Where greasy side chains lie among polar and charged ones, a binder has to cover the greasy patches without stranding the other groups away from water. That is the problem at this site on large ribosomal subunit protein bL9, approached here with a helical minibinder of 73 residues. All structures and outcomes below come from computer prediction, and none is measured.

Target sequence: MIVILKRDVKGSGKAGDIVKVNDGYARNMLIPRGWAIEATKGNVHTLEKVKEKQAEEEAARKAAAESTAEKLRDLEVVIRTKAGEGGRLFGSITSRDIAEALKEQHDISVDKKKIQLPQPIKAMGSFEINVKLYPEVAARLNVKVTD

Starting binder: GPLNPEERNATLDEILVLVLEKRQLRAKAKQIIEDANDDEEDQRDDAAELAGIKRKLIAIDARLAELEAMLAQ

Co-folded model of the target and the binder:
């Protein structure tokens, strides 16, 4: 019997999986407990189309992230600020500041949570910052902090 | 009342689509939690997004219960 799992079932699969299981197991355990529902050839075909559409959407999001990563590698973000003695900033430069500068200077929108900045920048100079755009898609972004 | 074969298949199709949507929403909620940080503005944004997901999951669970009751007749 082909069933859809409504929750994780050890030895059968995870919630949302379409799996073939023993008929007795499905009828006497999975379905009566509400852990699975019966699937038909018609509705399995429909779900395969939905999964294909979702895979296409994920591939499109990954491709867009790869395009953005390519753009980030070719540019520099310039943040102008004031510093005290020795070039130490009075404040600090955060991921939010970098994201805003990217949008303002290059019309690129990046979620500030994807900008991997372990600690705020507190000095003038040139910095290379990692930006995680999508699983397995990242870029190094050049940031120049100057007056 | 009992469902004819066409109605039963349509009910099973909707259940399958909703289970997949529920799986996607749970995966997104997990990602938000894993990406959480100490910034107050980000925490507020995350809470709003998680609340929206929770509302959608509640609506899906309600519809699933409805559809399963139709199949049980």
């Amino acid at each position: 019997m082909i069933v859809i799992l409504k929750r994780d079932v050890k030895g059968s699969g995870k919630a949302g999986d379409i799996v073939k299981v023993n008929d007795g197991y499905a009828r006497n355990m999975l379905i009566p407990r509400g852990w699975a529902i019966e699937a038909t050839k018609g509705n399995v075909h429909t779900l395969e189309k939905v999964k294909e559409k979702q895979a296409e959407e994920e591939a499109a999001r990954k491709a867009a992230a790869e395009s953005t990563a390519e753009k980030l590698r070719d540019l520099e973000v310039v943040i102008r600020t004031k510093a005290g003695e020795g070039g130490r900033l009075f404040g600090s430069i955060t991921s939010r500041d970098i994201a805003e500068a990217l949008k303002e200077q290059h019309d690129i929108s990046v979620d500030k949570k994807k900008i991997q900045l372990p600690q705020p920048i507190k000095a003038m100079g040139s910095f290379e910052i990692n930006v995680k755009l999508y699983p397995e898609v990242a870029a190094r972004l050049n940031v120049k902090v100057t007056d | 009342g009992p469902l004819n074969p066409e109605e039963r298949n349509a009910t099973l199709d909707e259940i399958l689509v909703l289970v997949l949507e529920k799986r996607q929403l749970r995966a997104k909620a997990k990602q938000i939690i894993e990406d959480a940080n100490d910034d107050e503005e980000d925490q507020r944004d995350d809470a709003a997004e998680l609340a929206g997901i929770k509302r959608k999951l509640i609506a899906i669970d309600a519809r699933l219960a409805e559809l399963e009751a139709m199949l049980a007749q």

Each round makes substitutions in the best binder so far, called the parent, and compares the result with it.

## Round 1

Problem: What does Leu12Phe + Asp13Asn, in helix 1, do for the starting binder?

Solution: The ranking hardly moves. The pair enlarges a greasy side chain and removes a negative charge, but neither version can be placed reliably on the target, so there are no contacts to compare. The starting binder remains the parent.

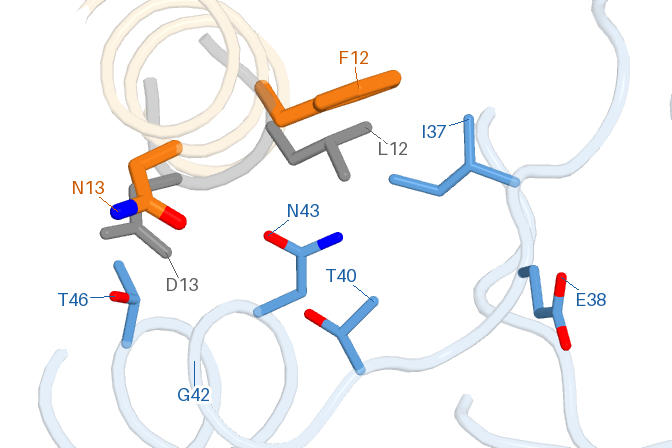
Leu12Phe + Asp13Asn near target Ile37, Asn43 and Thr46, with old side chains in gray, new ones in orange and target residues in blue. Each close-up shows one of several predicted models, with close polar atoms joined by dashes; a bond that most other predictions lack is treated as absent in the text.

## Round 2

Problem: How does Asp35Gly + Glu68Leu, one substitution in each helix, compare?

Solution: It ranks lower and is dropped. Two acids go, and glycine may loosen helix 1, but the binder's placement is uncertain before and after, and neither substitution can be singled out.

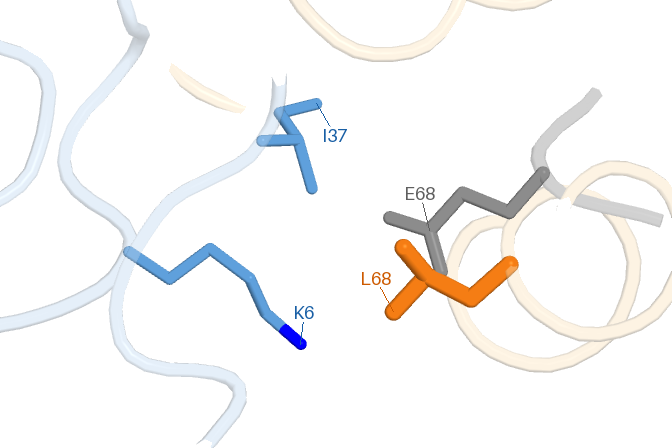
Glu68Leu with target Lys6 and Ile37.

## Round 3

Problem: What follows from Leu20Arg in helix 1?

Solution: It is expected to hurt, so Leu20 stays. A long, charged side chain replaces a greasy one. With neither design settled on the target, contacts cannot explain the loss.

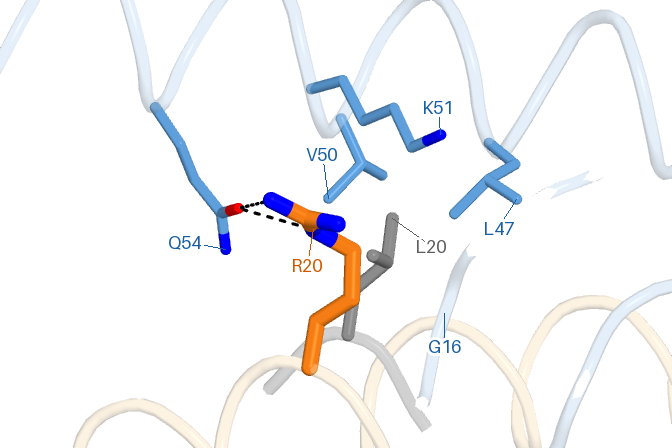
Leu20Arg with target Leu47, Val50, Lys51 and Gln54.

## Round 4

Problem: What is the effect of Leu16Ile in helix 1?

Solution: The design ranks far higher and becomes the parent. The Leu16 version has no dependable placement, whereas Ile16 nestles against target Ile37, Asn43, Thr46 and Leu47. Leucine and isoleucine are greasy isomers, so shape is the likely cause: isoleucine branches closer to the backbone, which may suit the space between the target's strand and helix.

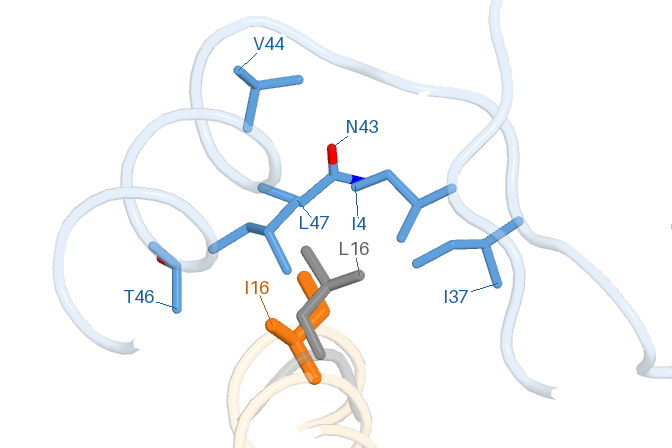
Leu16Ile with target Ile37, Asn43, Thr46 and Leu47.

## Round 5

Problem: How does the new parent respond to Asp13Gly in helix 1?

Solution: The substitution is predicted to be harmful and is not kept. Asp13 rests against target Thr46 and hydrogen-bonds to it, while glycine only grazes it. Losing that bond probably matters, and glycine's flexibility may also weaken the helix.

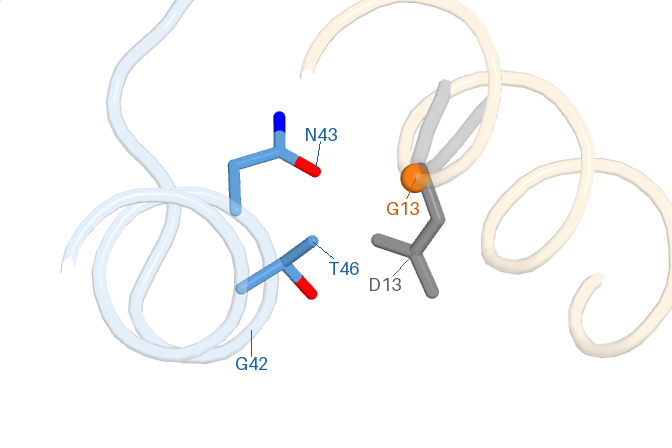
Asp13Gly with target Gly42, Asn43 and Thr46.

## Round 6

Problem: Where does Glu41Leu, in helix 2, leave the design?

Solution: It ranks far lower, and Glu41 stays. The glutamate lies along target Lys112 and forms a salt bridge with it; leucine leans on target Arg96 instead. A greasy contact seems a poor replacement for a charge pair on this basic patch.

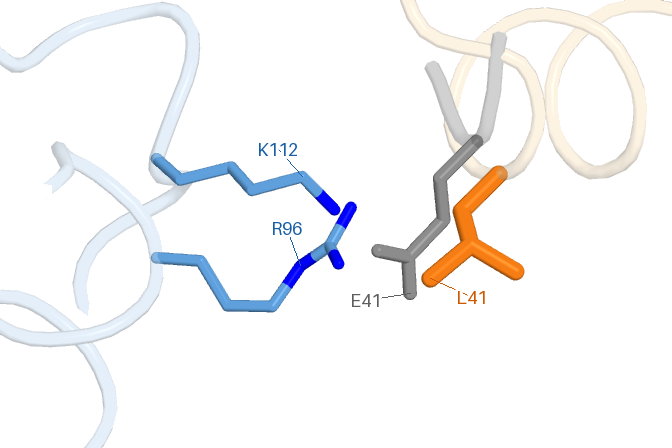
Glu41Leu with target Arg96 and Lys112.

## Round 7

Problem: What comes of Asp45Glu + Glu68Asp, both in helix 2?

Solution: The pair is expected to help, and both enter the parent. Asp45 has no lasting target contact, but Glu45, one carbon longer, reaches a salt bridge with target Lys112. Binder position 68 pairs with target Lys6 at either length. The new bridge is a plausible source of the gain, though neither substitution is tested alone.

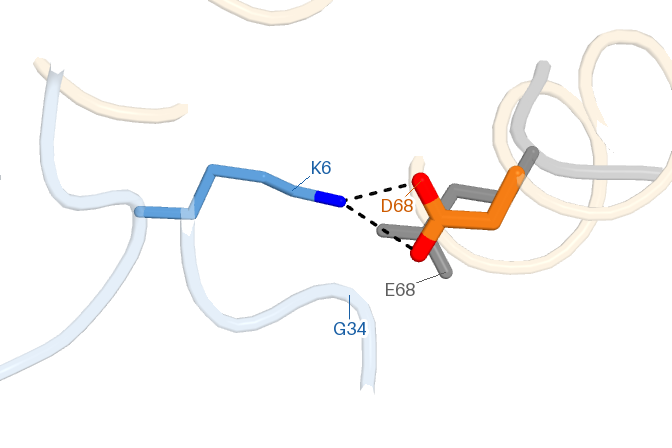
Glu68Asp with target Lys6 and Gly34.

## Round 8

Problem: How does Val19Met in helix 1 fare?

Solution: It is predicted to be harmless but no better, so Val19 stays. Valine sits against target Lys6 and Ala15; the longer methionine keeps both and reaches target Gly16. Touching more of this loop apparently adds little.

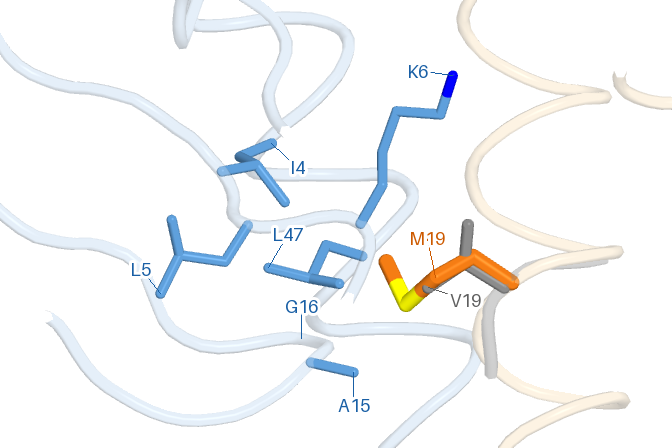
Val19Met with target Lys6, Ala15 and Gly16.

## Round 9

Problem: What happens with Ile15Arg + Asp46Leu, in helices 1 and 2 respectively?

Solution: The pair is expected to hurt badly and is discarded. In the parent, Ile15 lies against target Lys6 and Asp46 forms a salt bridge with target Lys113; the variant can no longer be placed with confidence. Arginine may repel the first lysine, and leucine cannot pair with the second, but their shares of the damage are unknown.

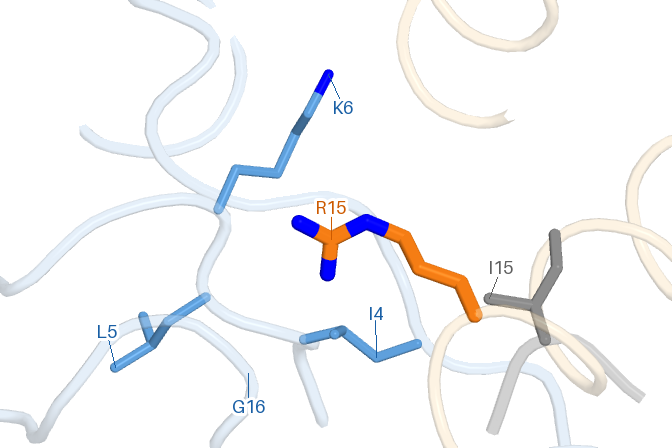
Ile15Arg with target Ile4, Leu5, Lys6 and Gly16.

## Round 10

Problem: How does Ile16His + Arg23Val, both in helix 1, rank?

Solution: Far lower, so the parent stands. Ile16 fits among target Ile37, Asn43, Thr46 and Leu47, while Arg23 forms a salt bridge with target Asp17 and a hydrogen bond to the backbone of target Ala15. With both replaced, the binder's position becomes uncertain. A flat, polar histidine probably suits the greasy patch poorly, although valine's inability to make arginine's bonds may contribute.

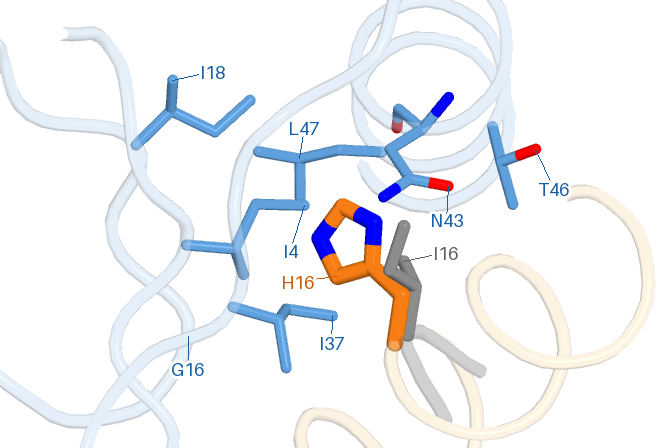
Ile16His with target Ile37, Asn43, Thr46 and Leu47.

## Round 11

Problem: What does Leu20Tyr do in helix 1?

Solution: It is predicted to be very harmful, and Leu20 stays. Leucine lies against target Leu47, Val50 and Lys51, and makes a backbone hydrogen bond to target Gln54. Tyrosine touches all of these and also hydrogen-bonds to the glutamine. Elsewhere, binder Arg26 gains a salt bridge with target Asp8, and binder Arg23 is no longer near the like charge of target Lys51. These seemingly favorable contacts do not explain the fall; perhaps the bulky ring shifts how the helix sits.

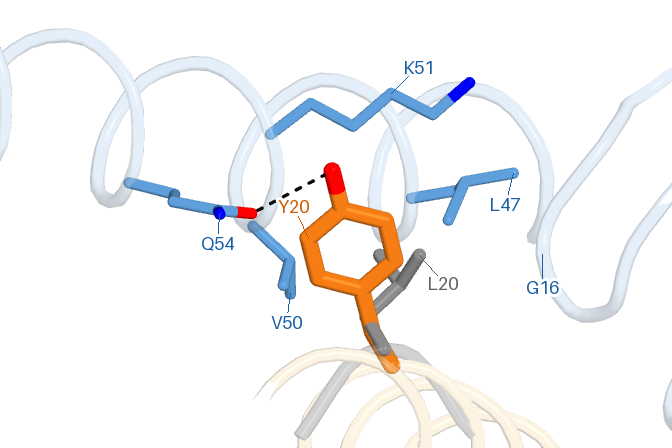
Leu20Tyr with target Leu47, Val50, Lys51 and Gln54.

## Round 12

Problem: What is the result of Arg23His in helix 1?

Solution: The variant ranks lower and is set aside. Although close to positively charged target Lys51, Arg23 bonds to the target's Asp17 and Ala15 backbone. Histidine only brushes that alanine, and binder Val19 loses contact with it too. The shorter, stiffer side chain seems less able to keep this loop engaged.

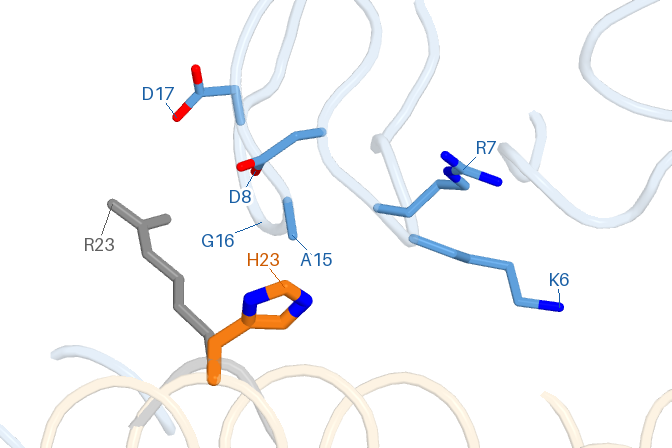
Arg23His with target Ala15, Gly16 and Asp17.

## Round 13

Problem: How does Asn9Gln, early in helix 1, compare with the parent?

Solution: It is predicted to be helpful and is carried forward. Asn9 has no consistent partner on the target, whereas Gln9 hydrogen-bonds to target Asn43. Both carry an amide, so the extra carbon probably just brings it within reach.

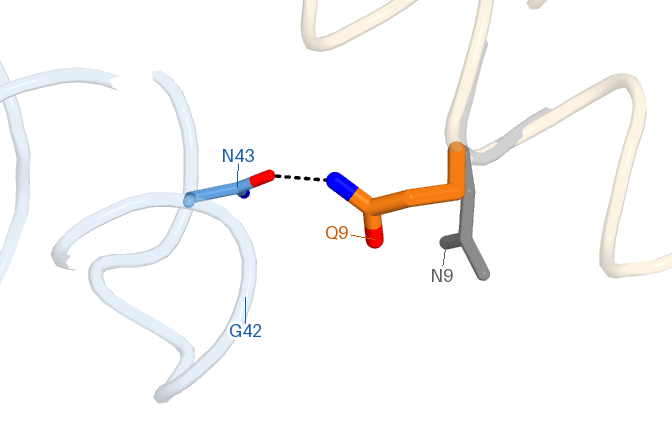
Asn9Gln with target Gly42 and Asn43.

## Round 14

Problem: What does Asp13Asn in helix 1 do on its own?

Solution: It ranks about level with the parent, which keeps Asp13. Both side chains touch target Thr46 and hydrogen-bond to it. Set beside the glycine result, this suggests that the polar contact matters more than the charge.

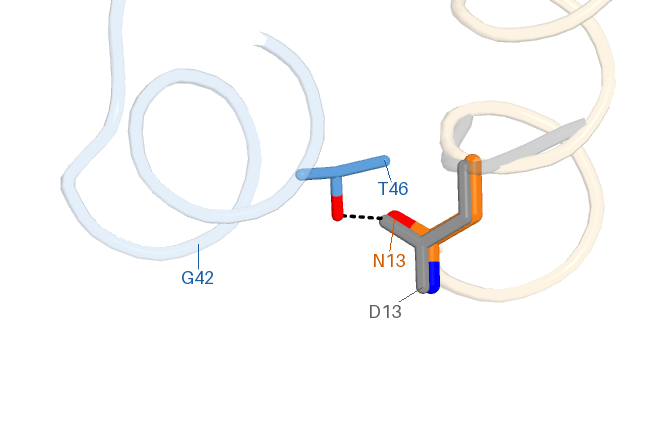
Asp13Asn with target Gly42 and Thr46.

## Round 15

Problem: Where does Gln9Arg in helix 1 rank?

Solution: About the same, so Gln9 stays. Arginine preserves the hydrogen bond to target Asn43 and adds contact with target Gly42. Binder position 9 appears to need reach and a hydrogen-bonding tip, charged or not.

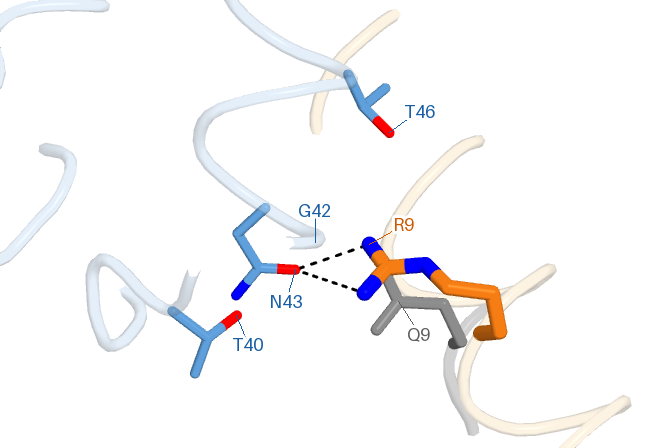
Gln9Arg with target Gly42 and Asn43.

## Round 16

Problem: What follows from Arg23Met + Glu45Gln, one in each helix?

Solution: The pair is expected neither to help nor to hurt, and the parent is unchanged. Met23 gives up arginine's bonds to target Ala15 and Asp17, but rests against the alanine and brings no charge near target Lys51. Gln45 loses the salt bridge to target Lys112, while binder Asp39 gains one. These trades may cancel, with flexible methionine holding the loop better than histidine does, but the individual effects cannot be separated.

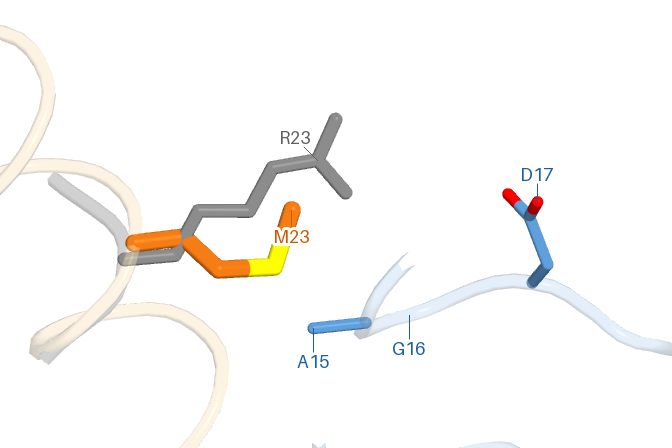
Arg23Met with target Ala15, Gly16 and Asp17.

## Round 17

Problem: How does the parent respond to Leu20Phe in helix 1?

Solution: The substitution is expected to hurt and is dropped. Phenylalanine touches target Val50, Lys51 and Gln54, but lacks leucine's contact with target Leu47 and its backbone hydrogen bond to the glutamine. Binder Arg23 is again clear of target Lys51, which evidently does not compensate. As with tyrosine, an aromatic ring seems to fit this helix surface less well than leucine.

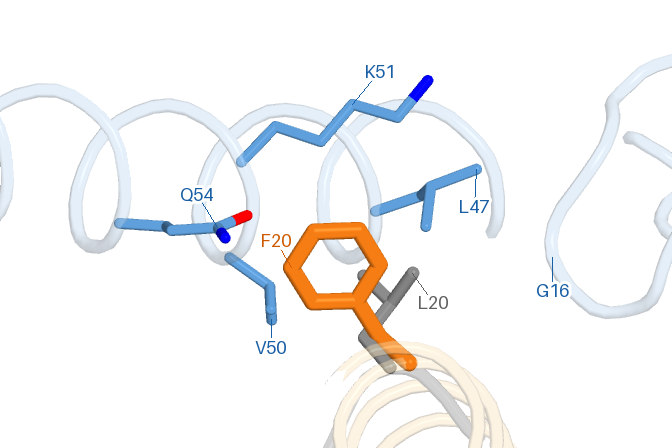
Leu20Phe with target Leu47, Val50, Lys51 and Gln54.

## Round 18

Problem: What is the effect of Glu21Ser in helix 1?

Solution: It is predicted to be harmless, without any gain, so Glu21 stays. Either side chain only skims target Gln54, which probably explains why size and charge matter little here.

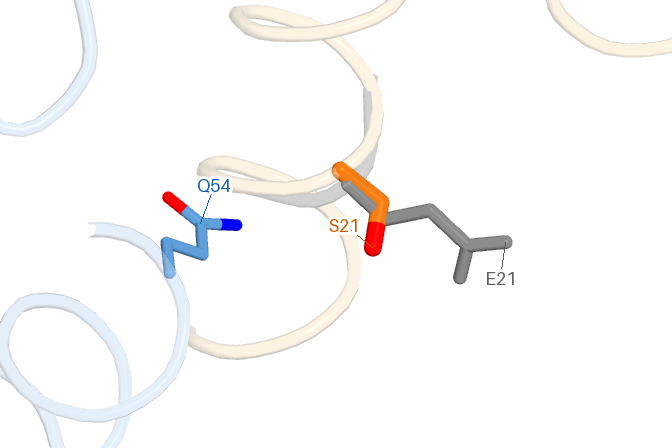
Glu21Ser with target Gln54.

## The best design

The best design carries Asn9Gln + Leu16Ile + Asp45Glu + Glu68Asp. It ranks far higher than the start, and its interface is predicted with confidence.

Final binder: GPLNPEERQATLDEIIVLVLEKRQLRAKAKQIIEDANDDEEDQREDAAELAGIKRKLIAIDARLAELDAMLAQ

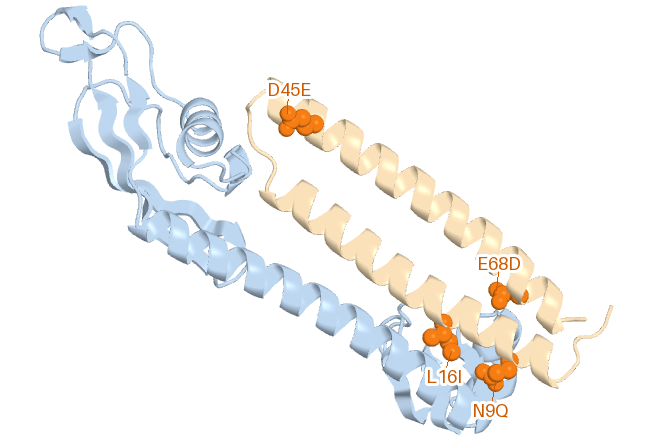
The whole final complex, with the target in pale blue, the binder in pale orange and side chains that differ from the start as orange spheres.

## What this target wants

The predictions favor a stripe of aliphatic side chains along binder helix 1. Isoleucine at 16, set against target Ile37 and Leu47, gives the largest gain, and leucine is preferred at 20, against the target's helix. Binder Leu12, Ile15 and Val19 complete the stripe, with methionine tolerated at 19.

Around it, the predictions favor polar groups that reach their partners: glutamine or arginine at 9 for target Asn43, and aspartate or asparagine at 13 for target Thr46. Binder Gln24, never varied, bonds to target Gln54. Binder position 23 seems to want a long, flexible side chain that reaches target Ala15, either arginine or, on the evidence of a paired substitution, methionine.

On helix 2, acids are favored opposite the target's lysines. In the final model, binder Asp42 and Glu45 pair with target Lys112, binder Asp46 with target Lys113, and binder Asp68 with target Lys6.

The predictions disfavor leucine at binder position 16, aromatic rings or arginine at 20, glycine at 13, histidine at 23 and leucine in place of Glu41. Ile15Arg + Asp46Leu, Ile16His + Arg23Val and Asp35Gly + Glu68Leu are also expected to hurt, though each is judged only as a pair.